# Mutating a minibinder against a phage baseplate plug protein

The target is a phage baseplate plug family protein from Haemophilus.

Target sequence: MQLYKIPLTTDTHQELSISFNGRNIRLVARFNSVGQFWALSIFDLTENKTVIEGMAMVCGVPLAERSPQPYFFWVEDNSGNALDPMFETDFNGRCSLFIGAK

Starting binder: MEEILKVFKKMLEAAKGAEDVEFYLEIIIYQLEAKPKTAARIAIYQLENLKPEIEELENKEELLKLYEEAERLAKEAQ

The two are predicted to dock like this:
């Protein structure tokens, strides 16, 4: 299984574009300070399709795995405790976001 | 926890044919099964994301009843 790290920061609203296996993908990550979670929106620009909007990022649960897209996203707690991202600072090294091929 | 998961599964069945709503609910259900405490805590916020799409559906009355039950259970889990 090949996982490629997506360089999220602690900015509470961030957008980035990536190329993965010939597809252009737009990602939006937003921190929800009321709910204490990070939300991810995924747009496949190659297919001009919204894959998902505002889904909570949770460790150990692949995002977009059941989508028709040939990729999925994975959140990892680098401390090894499967602690979900709950603070705006959690993508400062403790948590990482990855994309992988199905 | 068992109750909120059951309600979300009922919502998924009622949402058959509405692909975007189905996909969103499938993810919520997976999160509840894998990370029940975290998913129950955030369920209210994920439900709020669903509501506008539910209101566009022909069977919105059935789905909104289930939505309200899920919302009540999610508040109790906080």
């Amino acid at each position: 299984m090949q996982l490629y790290k997506i360089p999220l920061t602690t900015d509470t609203h961030q957008e980035l574009s990536i190329s993965f296996n010939g597809r252009n993908i737009r990602l939006v990550a937003r921190f929800n300070s009321v709910g204490q979670f990070w939300a991810l929106s995924i747009f496949d620009l190659t297919e001009n399709k919204t894959v998902i909007e505002g889904m909570a990022m949770v460790c150990g649960v692949p995002l977009a795995e059941r989508s028709p897209q040939p990729y999925f996203f994975w959140v990892e707690d680098n401390s090894g405790n499967a602690l979900d991202p709950m603070f705006e600072t959690d993508f400062n090294g403790r948590c990482s976001l990855f994309i992988g091929a199905k | 926890m068992e109750e909120i998961l059951k309600v979300f599964k009922k919502m998924l069945e009622a949402a058959k044919g509405a692909e975007d709503v189905e996909f969103y609910l499938e993810i919520i259900i997976y999160q509840l099964e894998a990370k029940p405490k975290t998913a129950a805590r955030i369920a209210i916020y994920q439900l709020e994301n669903l509501k506008p799409e539910i209101e566009e559906l022909e069977n919105k009355e059935e789905l909104l009843k289930l939505y309200e039950e899920a919302e009540r259970l999610a508040k109790e889990a906080q």

All structures and binding effects here are predictions, not measurements, and may be mistaken.

## F to Y at position 23, R to I at position 41

Binder F23, on helix 2, contacts target V51, I52, R66 and S67. Binder R41, on helix 3, hydrogen-bonds to the target backbone at G35 and Q36. What do these mutations do?

The design ranks far lower, with no reliable binding pose, so the starting binder remains the parent. Isoleucine cannot supply arginine's hydrogen bonds, which may contribute.

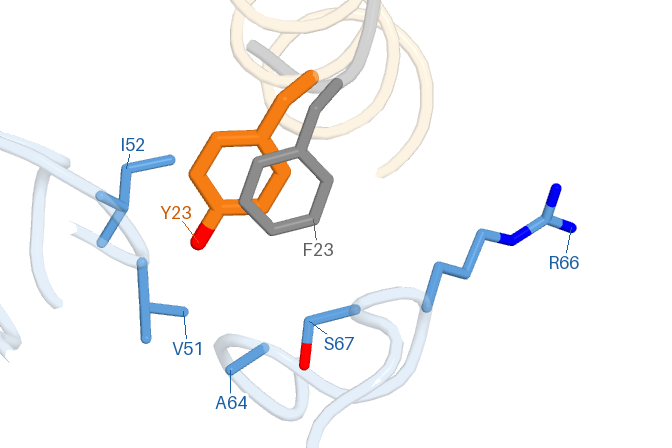
F to Y at position 23, overlaid on the parent's pose near target V51 and R66 (old side chain gray, new orange, target blue). Here and below, any dashes link polar atoms that lie close in one sampled model; a bond that most other predictions lack is treated as absent in the text.

## F to Y at position 23, I to N at position 27

What if the same mutation at 23 accompanies the replacement of binder I27, which rests against target I52 and M55?

This pair is predicted to boost binding and becomes the parent. Binder Y23 touches target P68, while binder N27 hydrogen-bonds to target S67 and the backbone of E65 and R66. An amide plausibly suits this loop's polar groups, though neither mutation is tested alone.

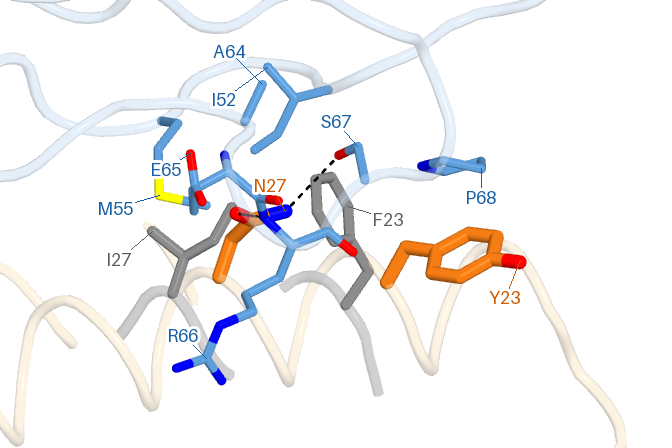
F to Y at position 23 and I to N at position 27, beside target R66, S67 and P68.

## K to Y at position 35, I to V at position 42

The binder's loop residue K35 forms a salt bridge with target D84, and its I42 touches target F37 and A56. How do the replacements fare?

They are expected to hurt badly, leaving the binder's placement uncertain. Losing the charge pair is one possible cause.

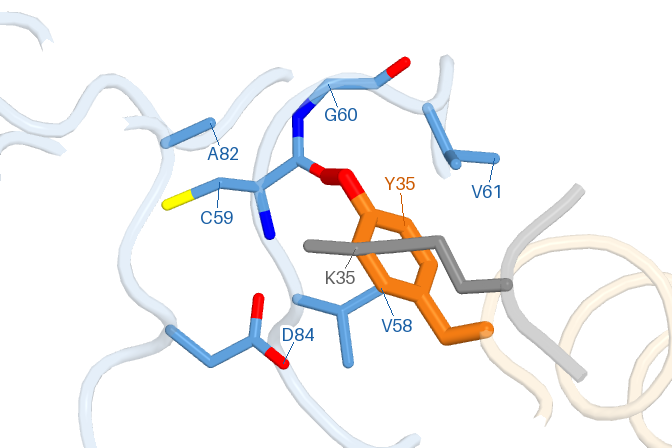
K to Y at position 35, near target C59 and D84.

## Y to Q at position 24, T to I at position 38

Binder Y24 lies against target I52 and M55, while binder T38 hydrogen-bonds to target D84. Does the ranking move?

It stays about level, and the parent is kept. Binder Q24 only grazes the target, but I38 meets target V58 and D84, so a loss and a gain may cancel.

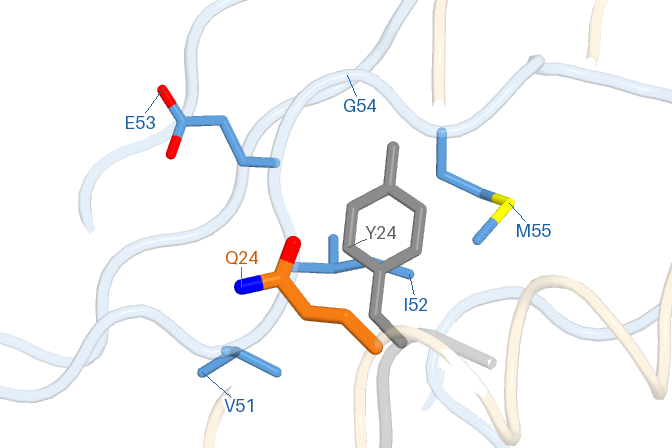
Y to Q at position 24, near target I52 and E53.

## Q to Y at position 46, E to K at position 56

On helix 3, binder Q46 brushes target G54, M55 and A56, while binder E56 makes no lasting contact. What follows from changing both?

A much weaker binder is expected, and no dependable pose emerges. Tyrosine may be too bulky here, but the sparse contacts leave the cause unclear.

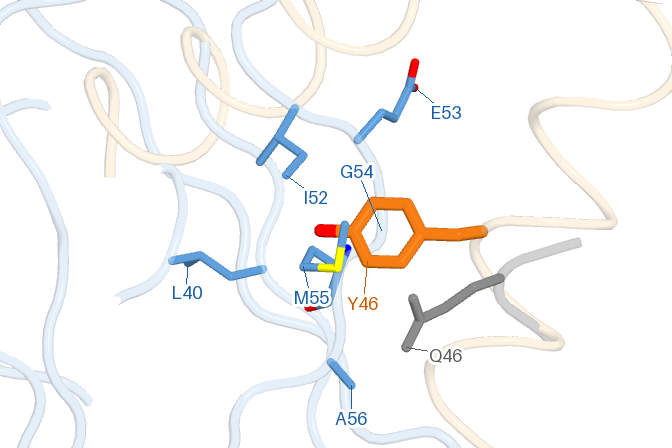
Q to Y at position 46, overlaid on the parent's pose near target G54 and A56.

## Y to H at position 24, Y to S at position 45

Binder Y24 hydrogen-bonds to the target's E53 backbone, and binder Y45 covers target V34, G35 and F37. How do smaller residues compare?

They underperform in silico. Binder H24 retains only target I52, and binder S45 only target F37, suggesting that reduced coverage is costly.

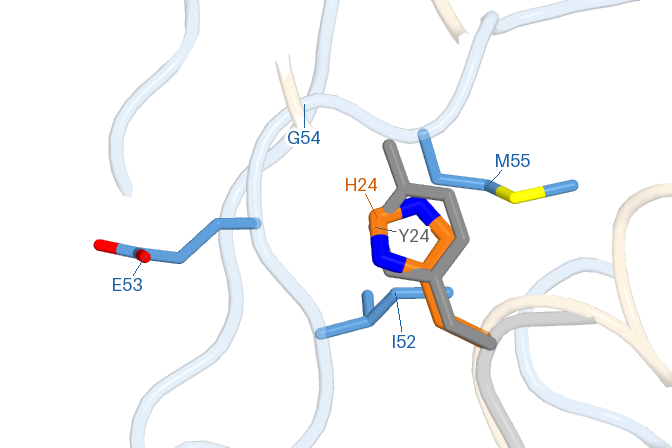
Y to H at position 24, near target I52 and M55.

## N to E at position 27, Y to A at position 30

Binder N27 hydrogen-bonds to the target loop around R66, and binder Y30 lies across target V61, P62, E65 and R66. Where does this design rank?

It ranks far lower. Binder E27 still bonds to the loop backbone, but A30 scarcely reaches the target, so lost packing is a likely factor.

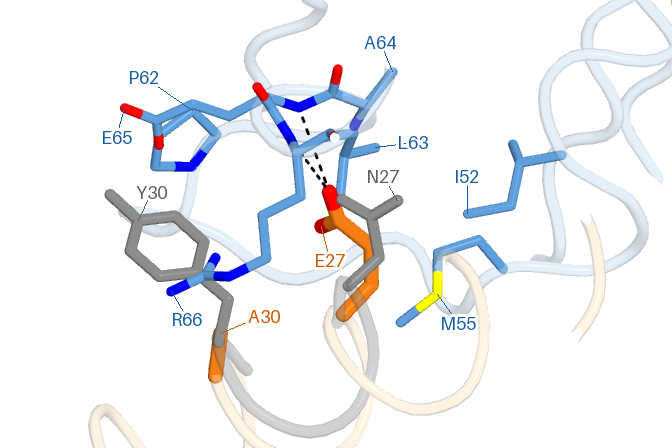
N to E at position 27 and Y to A at position 30, beside target P62 and R66.

## Y to K at position 30, Y to G at position 45

These binder tyrosines cover the target's V61 and F37 patches, respectively. What happens without either ring?

The mutations are predicted to diminish binding sharply, with no clear docking arrangement. Lysine brings charge to a partly nonpolar patch, and glycine may destabilize helix 3.

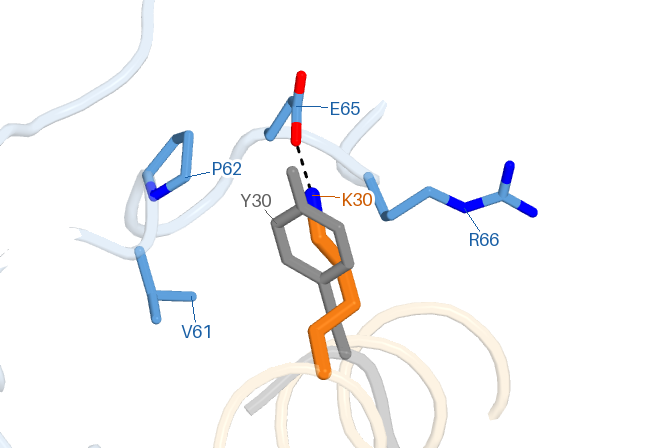
Y to K at position 30, near target V61 and R66.

## E to Q at position 26, Y to I at position 45

Binder E26 leans on target R66, and binder Y45 on target V34, G35 and F37. What do an amide and a branched side chain bring?

They are expected to hurt. Binder Q26 still touches target R66, and binder I45 contacts target N32, V34 and F37. Elsewhere, binder N27 loses a hydrogen bond, but the contacts offer no firm explanation.

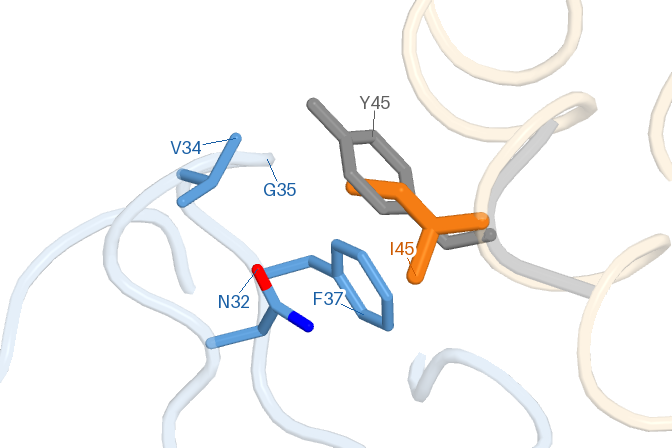
Y to I at position 45, near target N32 and F37.

## I to Q at position 42, Y to E at position 45

Binder I42 and Y45 both touch target F37. How does a polar pair perform?

It greatly underperforms in silico and finds no convincing pose. A charge beside the target's nonpolar ring may be unfavorable.

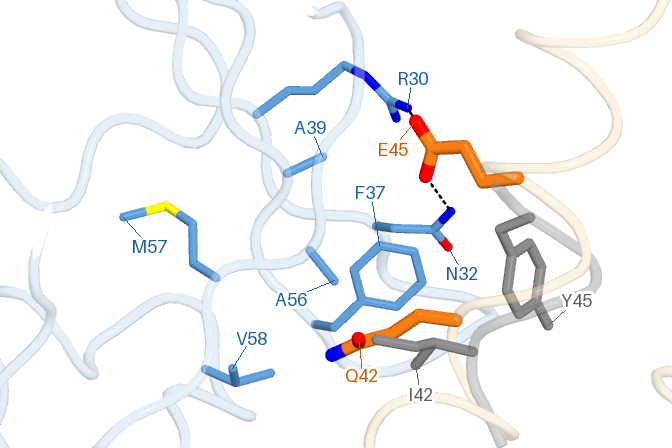
I to Q at position 42 and Y to E at position 45, around target F37.

## I to D at position 28, R to F at position 41

Binder I28 contacts target M55, and binder R41 bonds to the target's G35 backbone. What is the effect of replacing them?

Predicted binding falls steeply, and the pose is unresolved. Aspartate probably suits methionine poorly, while phenylalanine's ring cannot donate the hydrogen bond.

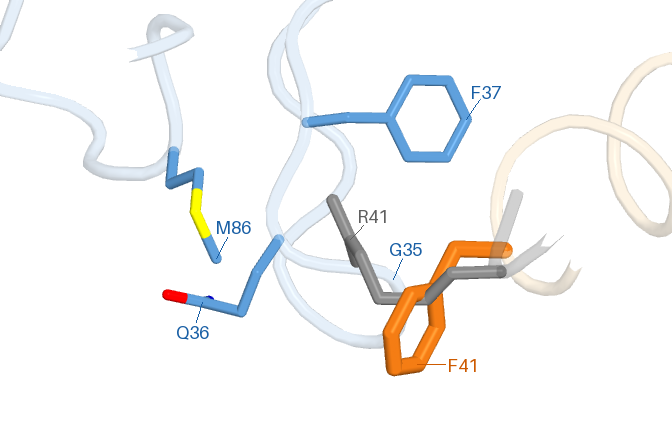
R to F at position 41, overlaid on the parent's pose near target G35 and Q36.

## Y to V at position 24, K to R at position 35

Binder Y24 sits on target I52 and M55, while binder K35 links target D84 and the C59 backbone. How does this combination do?

It ranks far lower, without a trustworthy pose. Arginine keeps the charge, so its different shape or the missing tyrosine could be responsible.

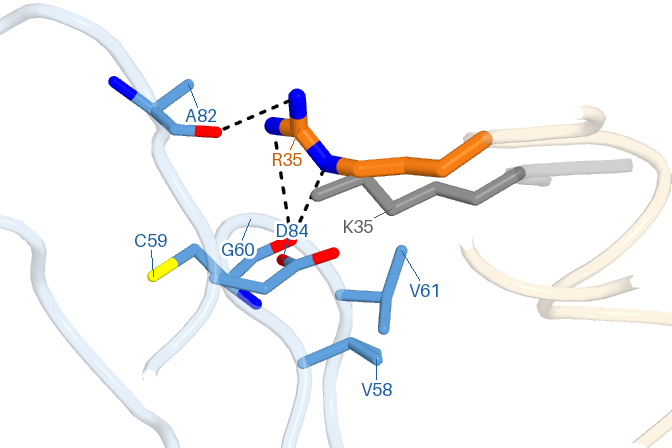
K to R at position 35, near target C59 and D84.

## A to W at position 34, Q to F at position 46

Binder A34 meets target V61, and binder Q46 skims target G54 through A56. What do aromatic rings do here?

They are expected to hurt severely. The binder cannot be placed reliably, perhaps because the rings crowd the interface.

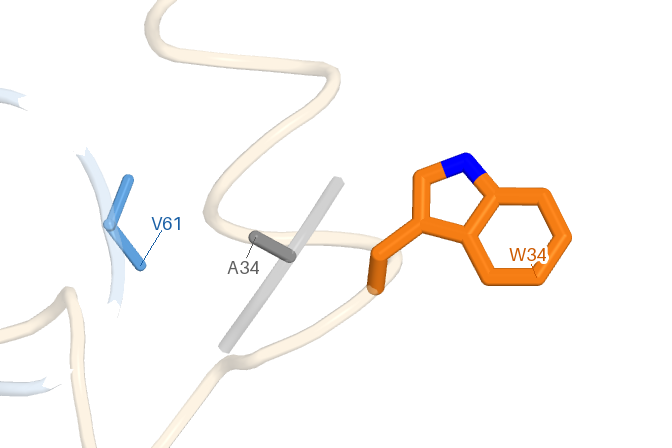
A to W at position 34, overlaid on the parent's pose beside target V61.

## E to W at position 26, K to Y at position 35

Binder E26 and K35 face target R66 and D84, respectively. What if both become aromatic?

The design is expected to be a far weaker binder, with no settled pose. Removing complementary charges may explain this.

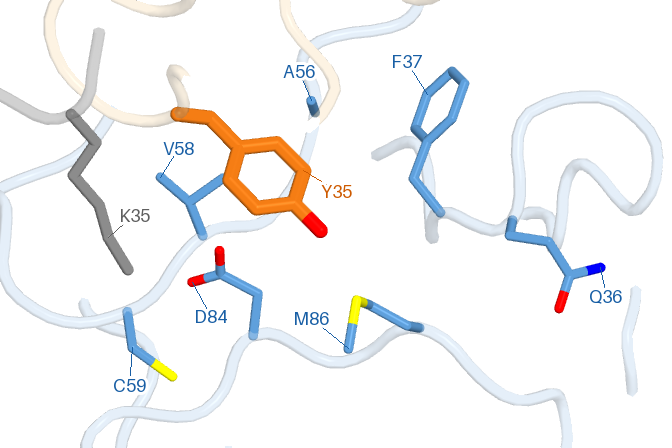
K to Y at position 35, near target V58 and D84.

## N to I at position 27, I to M at position 42

Binder N27 bonds to the target's R66 loop, and binder I42 touches target F37 and A56. How does restoring isoleucine at 27 work alongside methionine?

The pair ranks much lower, and its placement is doubtful. The loop hydrogen bonds are presumably lost, and methionine may fit poorly.

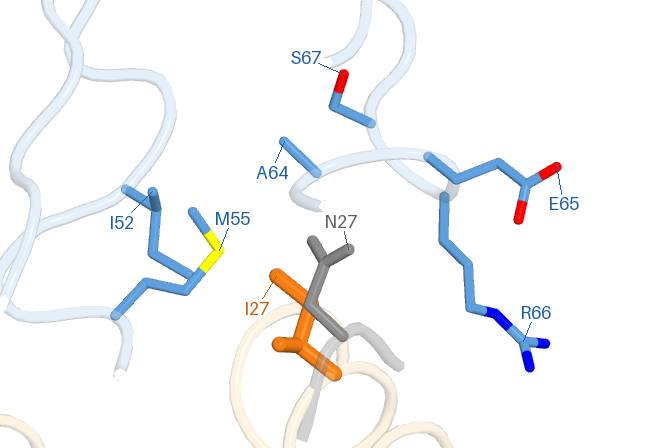
N to I at position 27, near target I52, R66 and S67.

## Y to F at position 24, K to E at position 35

Binder Y24 bonds to the target's E53 backbone, and binder K35 pairs with target D84. What comes of removing a hydroxyl and reversing a charge?

This is predicted to diminish binding greatly, yielding no credible pose. Repulsion between binder E35 and target D84 is a plausible cause.

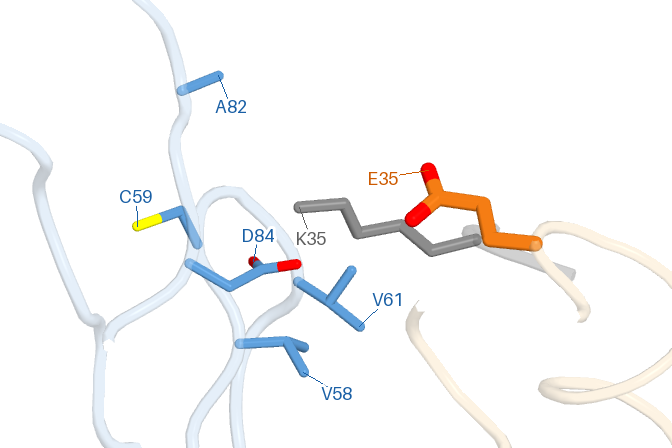
K to E at position 35, overlaid on the parent's pose near target D84.

## Y to I at position 30, I to S at position 42

Binder Y30 spans target V61, P62, E65 and R66, while binder I42 meets target F37 and A56. What happens when both shrink?

The design ranks far higher and becomes the parent. Binder I30 retains target V61, and binder S42 retains target F37. Binder Y23 gains packing and a backbone hydrogen bond at target V51, and binder E19 reaches target P68, although binder Y24 and N27 lose some contacts. Smaller side chains may let the helices settle better, but neither mutation can be credited alone.

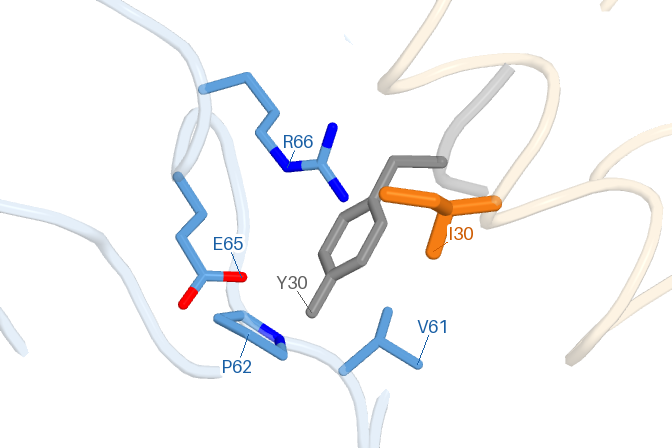
Y to I at position 30, near target V61 and P62.

## T to A at position 38, R to N at position 41

Binder T38 hydrogen-bonds to target D84, and binder R41 to the target backbone at G35 and Q36. How do shorter residues fare here?

They underperform heavily in silico. Both hardly reach the target, so the missing hydrogen bonds probably matter.

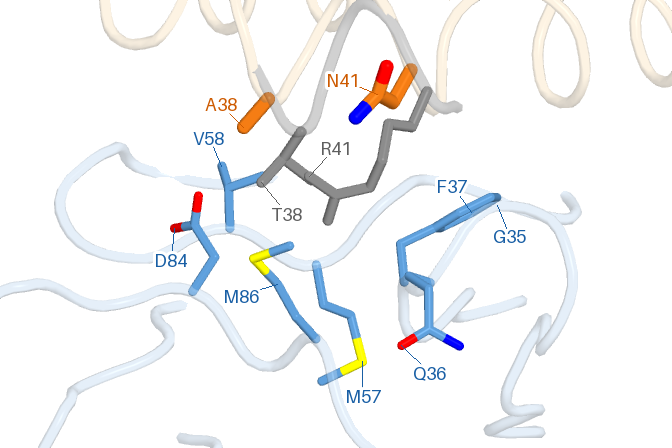
T to A at position 38 and R to N at position 41, near target G35, Q36 and D84.

## What this target wants from a binder

The best design ranks far above the start. It carries F to Y at position 23, I to N at position 27, Y to I at position 30 and I to S at position 42.

Final binder: MEEILKVFKKMLEAAKGAEDVEYYLENIIIQLEAKPKTAARSAIYQLENLKPEIEELENKEELLKLYEEAERLAKEAQ

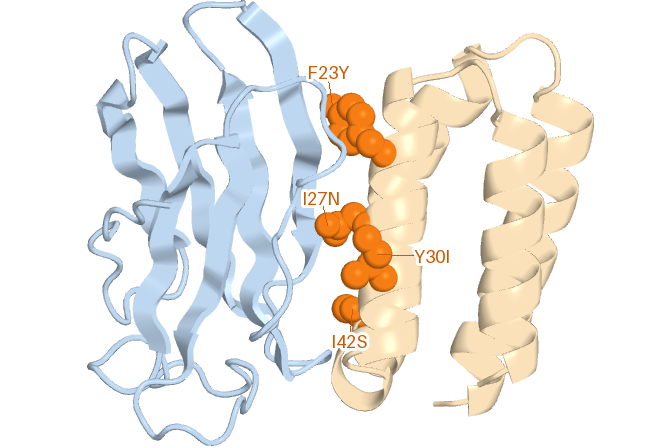
The final complex, with the target pale blue, the binder pale orange and mutated side chains as orange spheres.

Because mutations come in pairs, preferences at single positions are inferred. On binder helix 2, the predictions favor tyrosine at 23 against target V51 and P68, an amide at 27 for the target's loop backbone, and a medium-sized nonpolar residue at 30 against target V61. An acid at binder position 26 complements target R66.

Further along the binder, they favor lysine at 35 beside target D84, arginine at 41 reaching the target backbone, and a small serine at 42 with an aromatic ring at 45 around target F37. Binder positions 24 and 38 tolerate some change.

The predictions argue against replacing binder K35, R41 or Y45, placing alanine or lysine at 30 or an acid at 28, and adding bulky rings at 34 or 46.